Scientist: The target is a bacterial tetratricopeptide repeat protein: MSTETHTNASEEPVQASVSLGVADLLKEGDGLAREKKWSEALERYRAAVAFEPANAHIHFLIGSCHFKLNEGPQAREALFRAVSLDPANEKIRTWIYRITGMYPGGQVPEA

The starting binder is a nanobody, numbered sequentially along its chain: DVQLVESGGGLVQPGGSLRLSCAASESISGEYANAWYRQGPGEQRELVAVIFSEGKKVYADSVKGRFTISRDNAKNMVYLLMSNLRPEDTAVYYCNRLSYSPWGQGTQVTVSS

In silico complex, binder last:
């Protein structure tokens, strides 16, 4: 694992403030989502995606939160971003079709 | 639409301190996350600090222990207190609501001896 020590030295900050590590933000966001705190989960996922803007999974989570918040246009934007970043992932494409009625790369049957 | 205006940048020596301010153009509650980003010359804009809607704070590893984000809801202000500044902190700093708001002009911070 990475270069950090387990001490509380200035160069290895393990403190009350949470690191902007992607894994920690996703774990926290997932916990909030399980509690149906969609807006708070979305905040974590948006922070995480700033670190990994090409991570399709994070964009998918963002879209899922927007969907739960009944924010259709934002949900579709994030979900299509997710599939554009990982177009070979049939699980993501199938999920997007089930949620949006649109199959990425093809004609939208709904309209 | 909320607009956020950054200020407080300037030229500072390594090891110095600076406080950036972010003023909202419309009334805000403390119910939204607020964040500071920075963009150095030829670099991508990167997230450096977040204060979440419930008050939890997180920082990029590169600034942890040196930067402090805070919020004053009564004044509709967000702050970034920067200490022990280094040349690599040179950047245009932007505040934003995790991409919920339009980007402002930013405020330039230059750390040079």
């Amino acid at each position: 694992m990475s270069t950090e020590t387990h001490t509380n030295a200035s160069e290895e900050p393990v403190q009350a403030s949470v690191s902007l590590g992607v894994a920690d933000l996703l774990k926290e966001g997932d916990g909030l989502a399980r509690e149906k705190k969609w807006s708070e989960a979305l905040e974590r996922y948006r922070a995480a995606v700033a670190f990994e803007p090409a991570n399709a999974h994070i964009h998918f989570l963002i879209g899922s939160c927007h969907f739960k918040l009944n924010e259709g246009p934002q949900a579709r934007e994030a979900l299509f971003r997710a599939v554009s970043l990982d177009p070979a992932n049939e699980k993501i494409r199938t999920w997007i079709y089930r949620i949006t009625g649109m199959y990425p790369g093809g004609q939208v049957p709904e309209a | 639409d909320v607009q956020l205006v950054e200020s407080g940048g300037g030229l500072v020596q390594p090891g110095g301190s600076l406080r950036l301010s972010c003023a909202a153009s419309e009334s805000i509650s403390g119910e939204y996350a607020n964040a500071w980003y920075r963009q150095g010359p030829g670099e991508q804009r990167e997230l450096v600090a977040v204060i979440f809607s419930e008050g939890k704070k997180v920082y990029a590893d590169s600034v942890k222990g040196r930067f402090t984000i805070s919020r004053d809801n009564a004044k509709n202000m967000v702050y970034l207190l920067m200490s022990n500044l280094r040349p690599e902190d040179t950047a245009v700093y932007y505040c934003n609501r995790l991409s919920y708001s339009p980007w402002g002009q930013g405020t330039q911070v230059t750390v040079s001896s």

Where do they meet?

Colleague: Mainly on a target helix, where Ala47 and Ala50 lie beside the charged Glu40, Glu43, Arg44 and Arg46, and at a loop around Leu20. The binder reaches this site with its three CDR loops and framework Leu47. All structures and binding outcomes here are computer predictions, not measurements.

Scientist: Does F52Y with L98F improve recognition of the target?

Colleague: No, predicted recognition worsens sharply. Binder Phe52 in CDR2 rests against target Glu43, Arg44 and Ala47, and Leu98 in CDR3 against Glu43, Arg46 and Ala47. The variant has no reliable placement. Added bulk may crowd this patch, though either substitution could be responsible.

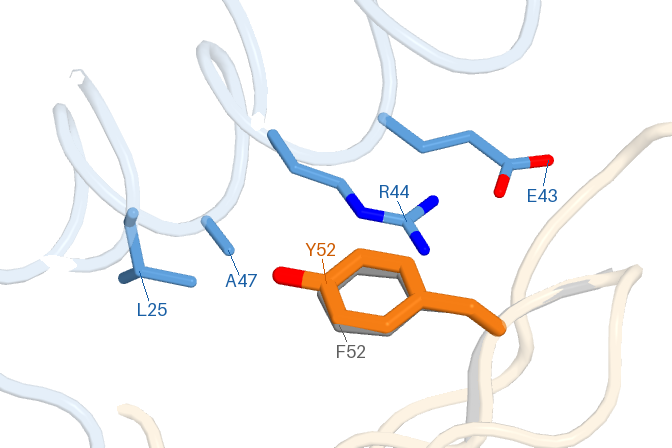
F52Y is overlaid on the earlier pose near Leu25, Glu43, Arg44 and Ala47, with the old side chain gray, the new one orange and target residues blue. In every panel, a dashed line is a polar contact in that particular model; the text follows the consensus of the predictions, so the two can differ.

Scientist: If you tried F52Q and K56P, what would you anticipate for binding?

Colleague: A large predicted decline, with no dependable pose. Glutamine replaces the aromatic ring with a polar group. Proline removes the salt bridge from binder Lys56 to target Glu28 and may also strain CDR2.

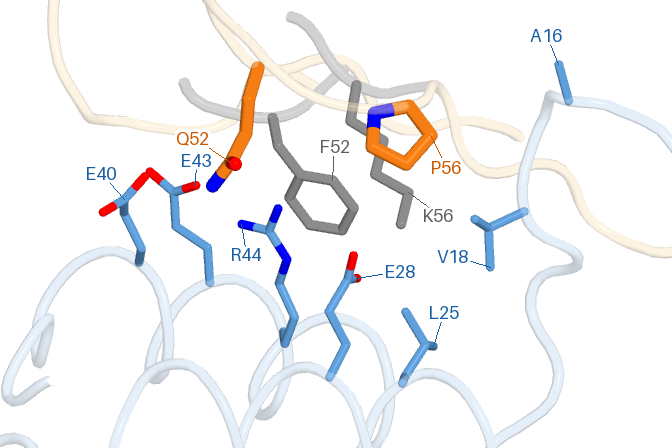
F52Q and K56P are overlaid on the earlier pose near target Val18, Glu28, Glu43 and Arg44.

Scientist: Were the binder to carry K56R and S99N, how would it fare against the running best?

Colleague: Likely on par, so the starting design stays. Arginine keeps the salt bridge to target Glu28, but loses contact with Val18 and brings its positive charge near Arg44. Binder Ser99 only grazes target Arg46, and asparagine there makes no lasting contact.

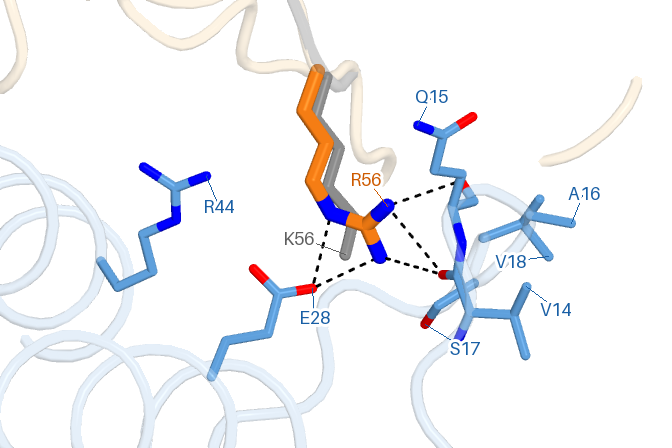
K56R is shown with target Val18, Glu28 and Arg44.

Scientist: I only have budget for variants that improve binding. Does A33I with F52W and S99L qualify?

Colleague: It doesn't; predicted binding goes down, and the pose is uncertain. Binder Ala33 in CDR1 sits against target Glu43 and hydrogen-bonds to it through the backbone. All three replacements are larger, so crowding is plausible.

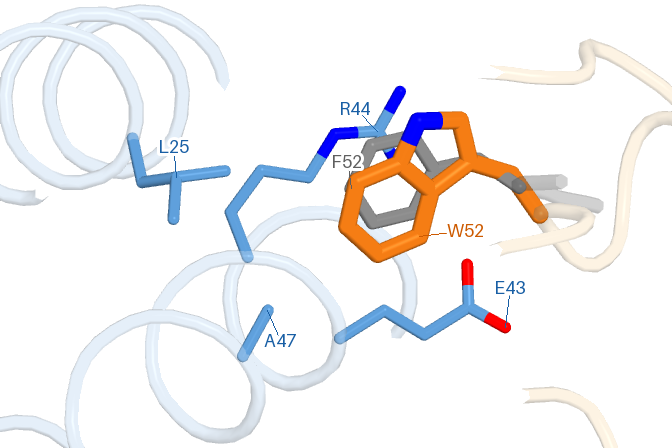
F52W is shown with target Leu25, Glu43, Arg44 and Ala47.

Scientist: Is the G30S, E54D variant worse at binding than the running best?

Colleague: No, it's predicted to be better, and becomes the running best. Binder Glu54 forms a salt bridge with target Arg44 but lies near the like-charged Glu40 and Glu43. The shorter aspartate keeps the bridge and stays near Glu40 but clears Glu43, which may ease repulsion. Position 30 makes no lasting contact either way, though G30S could still contribute.

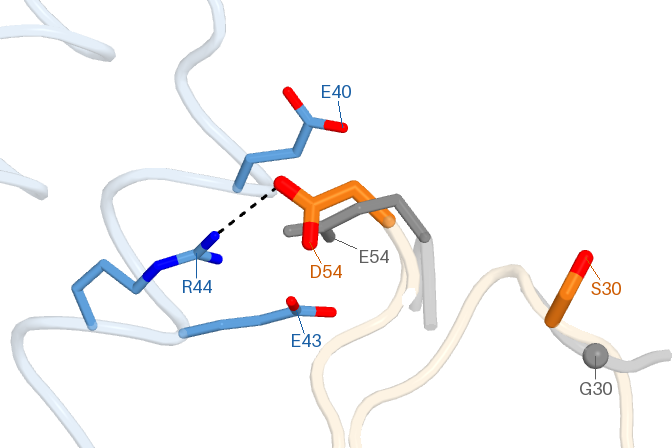
E54D and G30S are shown with target Glu40, Glu43 and Arg44.

Scientist: Do V50R and Y59R improve recognition?

Colleague: No, modelled recognition is far worse, with no trustworthy pose. Binder Val50 brushes target Ala47, a poor neighbour for a long, charged side chain. Binder Tyr59 hydrogen-bonds to target Leu20 backbone to backbone, which arginine could also do, so that bond doesn't explain the loss.

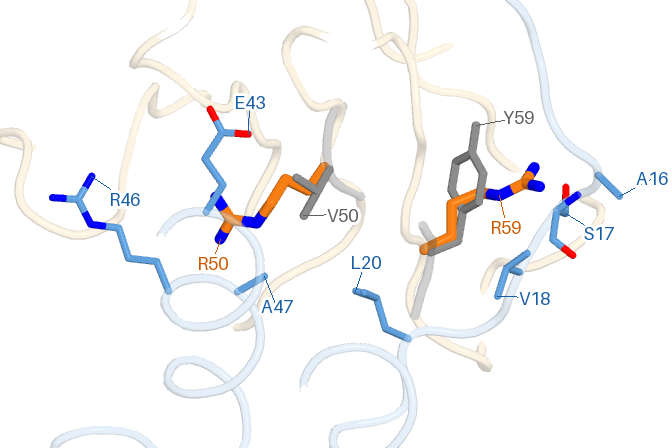
Y59R and V50R are overlaid on the earlier pose near target Leu20, Arg46 and Ala47.

Scientist: What would you anticipate from F52Y with Y100F?

Colleague: A steep predicted decline, without a settled pose. In the running best, binder Phe52 also reaches target Leu25, and Tyr100 leans on target Arg46. One ring gains a hydroxyl and the other loses one. Having failed with different partners, F52Y is the likelier cause, perhaps because its pocket has no room for that group.

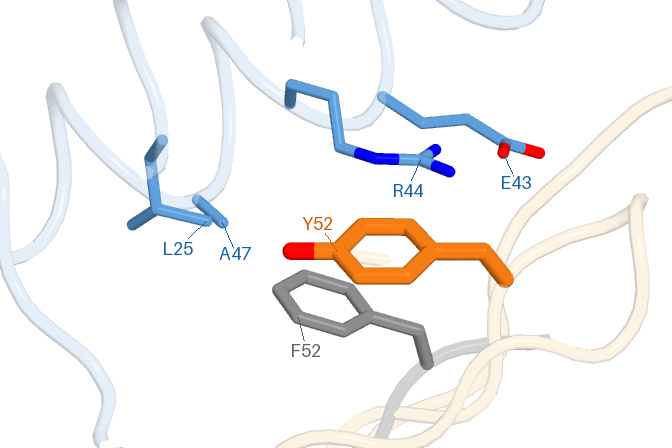
F52Y is shown with target Leu25, Glu43, Arg44 and Ala47.

Scientist: How would F52Y, L98V and Y100H fare together?

Colleague: Likely far worse than the running best, and no clear pose emerges. Valine shortens the binder's reach toward target Glu43, Arg46 and Ala47, and histidine offers Arg46 a smaller ring. With F52Y present, neither can be judged separately.

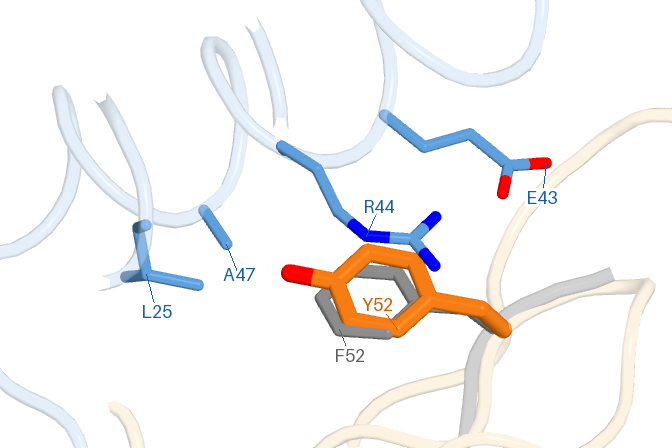
F52Y is overlaid on the earlier pose near target Leu25, Glu43, Arg44 and Ala47.

Scientist: Does K56G with V58H and S101T earn a place in my budget?

Colleague: It does; predicted binding goes up, making this the running best. In the preceding design, binder Lys56 has no salt bridge and sits near the like-charged target Arg44. Glycine removes that charge. Binder Val58 touches target Leu20, whereas histidine lies against Gly21, Leu25 and Phe51, which suit a flat ring. Position 101 stays out of steady contact. The pose shifts, and binder Lys64 leaves target Ser19. Less repulsion and better packing may both help.

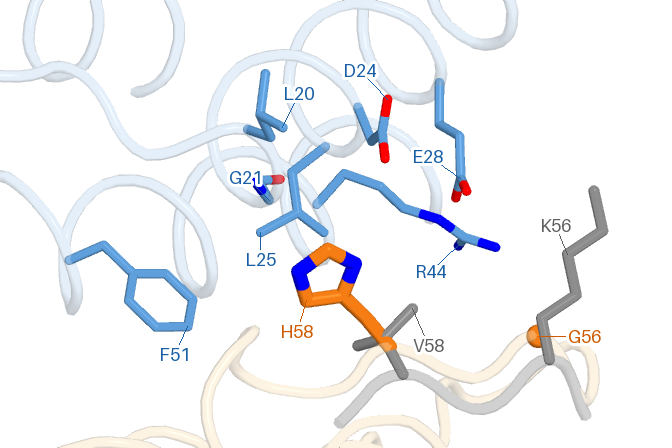
V58H and K56G are shown with target Leu20, Gly21, Leu25, Arg44 and Phe51.

Scientist: Is the S53R, H58N variant worse than the running best?

Colleague: Yes, far worse in the prediction, with no convincing placement. Binder Ser53 hydrogen-bonds to target Glu43 through both backbone and side chain. Arginine complements that charge but may be too long to fit, while asparagine gives up the ring against target Leu25 and Phe51.

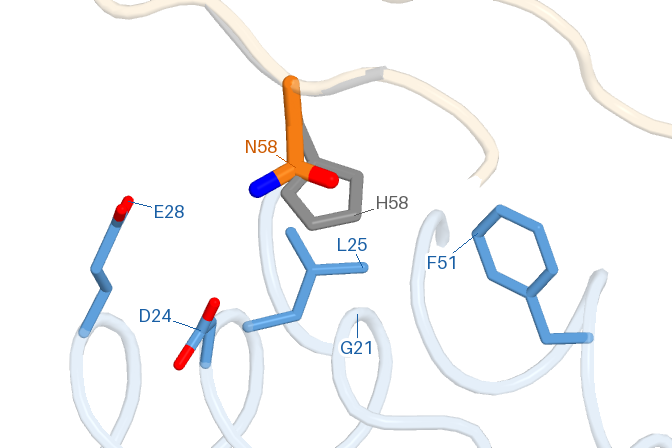
H58N is overlaid on the earlier pose near target Gly21, Leu25 and Phe51.

Scientist: Does F52G with Y100I improve recognition?

Colleague: No, computed recognition falls heavily and the pose is unresolved. Glycine would empty the space between target Leu25, Glu43, Arg44 and Ala47, and isoleucine removes the ring beside Arg46.

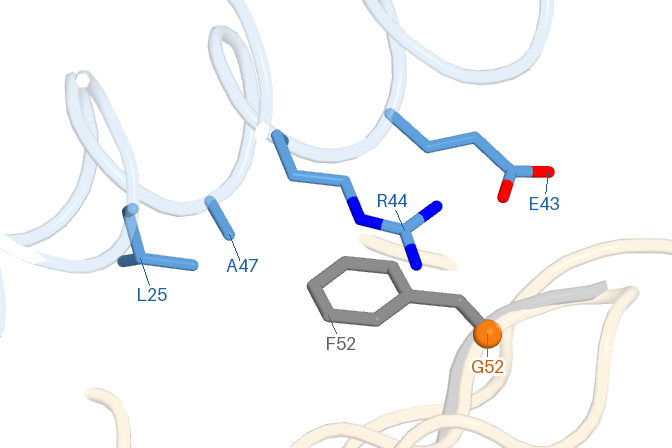
F52G is overlaid on the earlier pose near target Leu25, Glu43, Arg44 and Ala47.

Scientist: What would you expect from F52N, D54Y and Y100W?

Colleague: A large predicted decline, with no firm pose. The binder loses both the Phe52 ring and the charge that pairs with target Arg44, while putting more bulk beside Arg46. Any of these could matter.

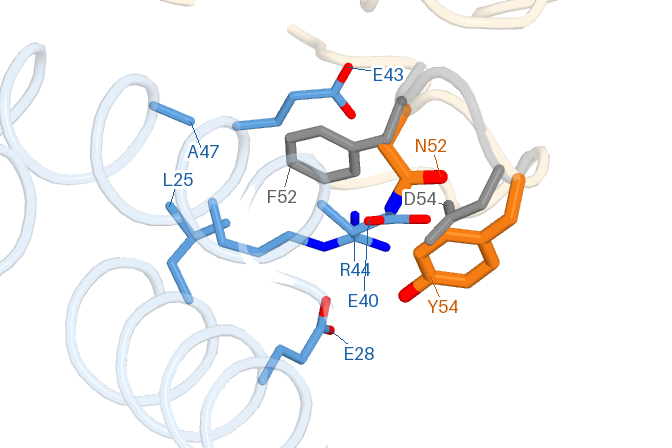
F52N and D54Y are overlaid on the earlier pose near target Leu25, Glu40, Glu43 and Arg44.

Scientist: Were it to carry A33E and D54E, how would it fare?

Colleague: Likely far worse, and it can't be placed reliably. The starting design holds a pose with Glu54, so I suspect A33E more. It puts a negative charge where binder Ala33 touches target Glu43.

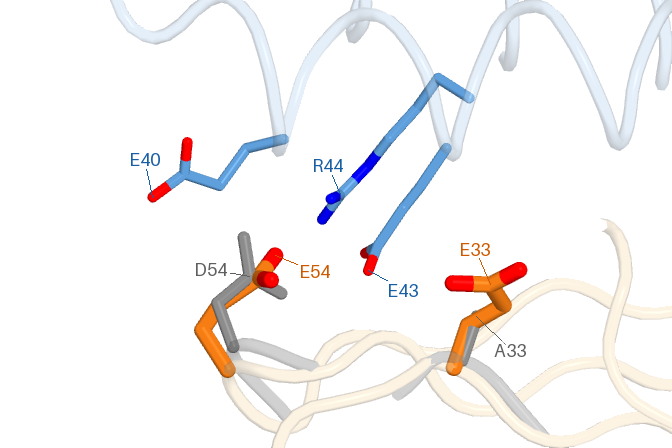
D54E and A33E are overlaid on the earlier pose near target Glu40, Glu43 and Arg44.

Scientist: On my budget, does E31G with Y32H qualify?

Colleague: It qualifies; modelled binding goes up, and it takes over as the running best. The contacts don't explain why. In CDR1, position 31 has no lasting contact before or after, and either ring at 32 only skims target Glu43. Binder Tyr100 even loses its contact with target Arg46.

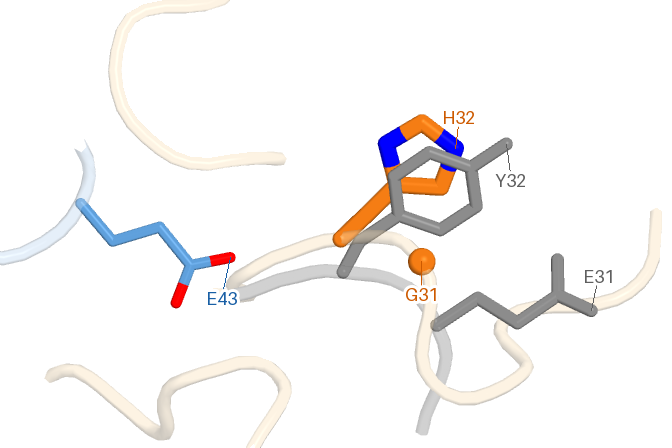
Y32H and E31G are shown with target Glu43.

Scientist: Is the V50F, F52Y, L98N variant worse than the running best?

Colleague: Yes, it's predicted to be much worse, with no credible pose. All three positions face target Ala47. Two grow and the third turns polar, which probably spoils a close nonpolar fit.

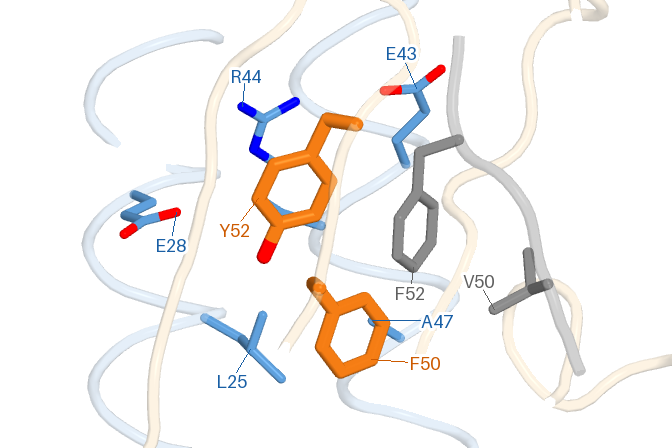
F52Y and V50F are shown with target Leu25, Glu43, Arg44 and Ala47.

Scientist: Do S53Q, H58N and S99A improve recognition?

Colleague: No, predicted recognition drops sharply and the placement is doubtful. Binder Ser99 hardly meets target Arg46, so the others are likelier causes. Again the serine bonded to target Glu43 is lengthened and the ring against Phe51 is removed, so their effects remain entangled.

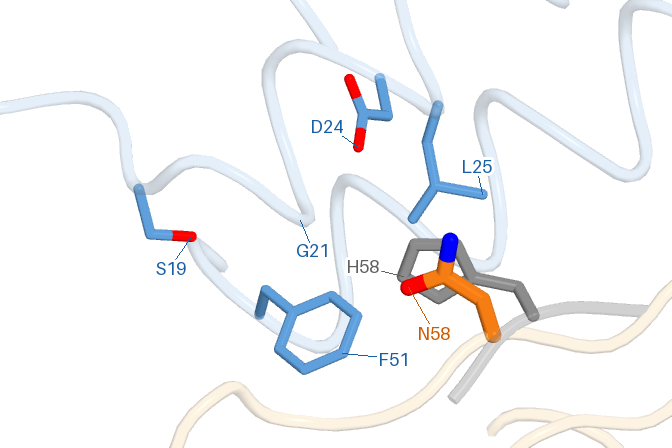
H58N is shown with target Gly21, Leu25 and Phe51.

Scientist: What would you anticipate from V50I with L98A?

Colleague: A large predicted decline. Isoleucine brushes target Ala47 just as valine does. Alanine at 98 keeps Ala47 but no longer reaches target Glu43 or Arg46. The pose shifts, and binder Ala33 also leaves Glu43. This suggests that leucine's length helps seat the binder on the helix.

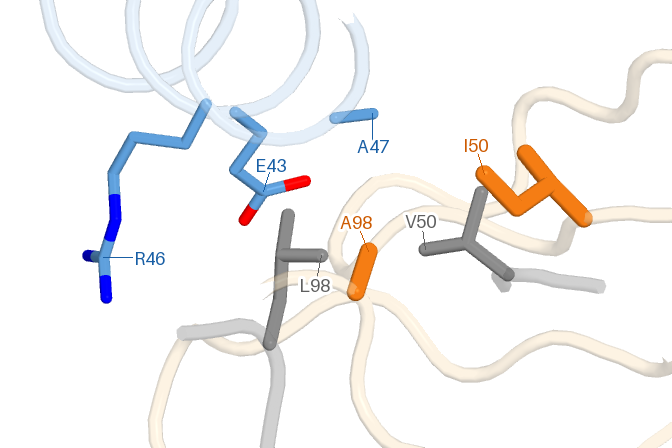
L98A and V50I are shown with target Glu43, Arg46 and Ala47.

Scientist: How would A33G and F52N fare?

Colleague: Likely far worse than the running best, with no dependable pose. The binder gives up the methyl against target Glu43 and the ring spanning Leu25 to Ala47, probably leaving too little packing.

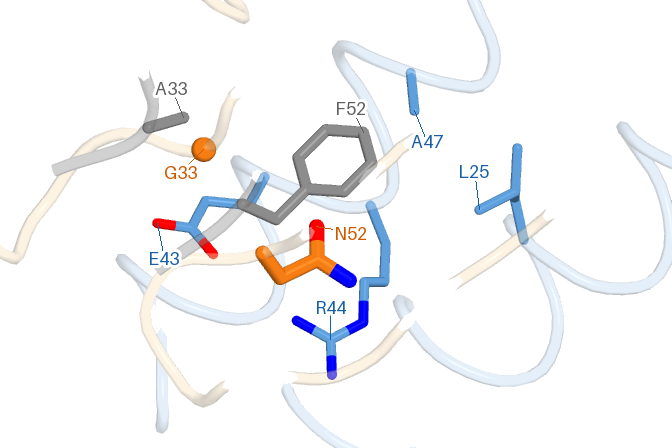
F52N and A33G are shown with target Leu25, Glu43, Arg44 and Ala47.

Scientist: Is V50F with L98Y worth my budget?

Colleague: It isn't; predicted binding goes far down, and the pose is uncertain. Binder Phe52 is intact, but two aliphatic side chains facing target Ala47 become bulky rings, which may keep the surfaces apart.

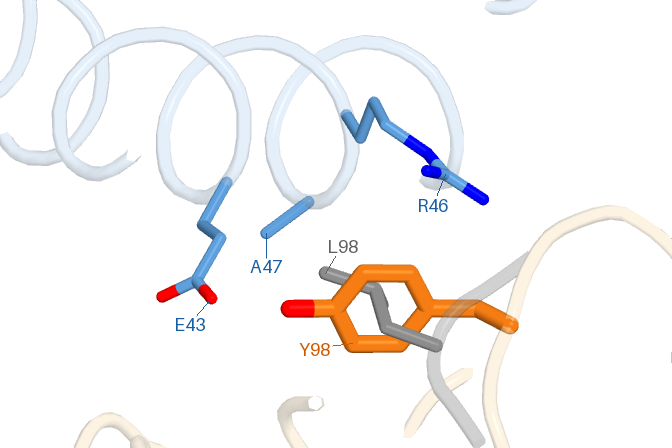
L98Y is overlaid on the earlier pose near target Glu43, Arg46 and Ala47.

Scientist: Which design is best overall?

Colleague: The one carrying G30S, E31G, Y32H, E54D, K56G, V58H and S101T. It has a confidently modelled interface and is predicted to bind far better than the start: DVQLVESGGGLVQPGGSLRLSCAASESISSGHANAWYRQGPGEQRELVAVIFSDGGKHYADSVKGRFTISRDNAKNMVYLLMSNLRPEDTAVYYCNRLSYTPWGQGTQVTVSS

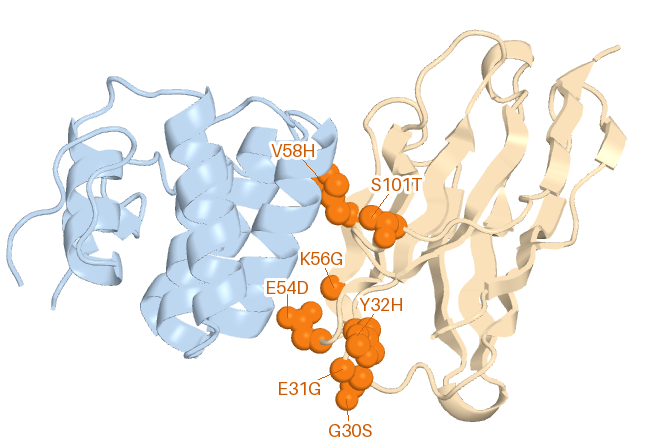
The final complex shows the target in pale blue, the binder in pale orange and side chains that differ from the start as orange spheres.

Scientist: So what does this target want from a binder?

Colleague: The predictions favor a snug nonpolar core around target Ala47, made of binder Phe52 and Leu98, with framework Leu47 and Ala60 reaching target Phe51. They favor small residues against target Glu43, namely Ala33 for packing and Ser53 for hydrogen bonds. They also favor a short acid at 54 to pair with target Arg44, glycine at 56, and histidine at 58 against target Gly21, Leu25 and Phe51.

Substitutions always come in groups here, so each preference is an inference. Still, every variant that replaces Phe52 or Leu98, whether with something larger, smaller or more polar, is predicted to bind worse. The predictions also argue against bulk at 50, long side chains at 53, and like charges beside target Glu43 or Arg44.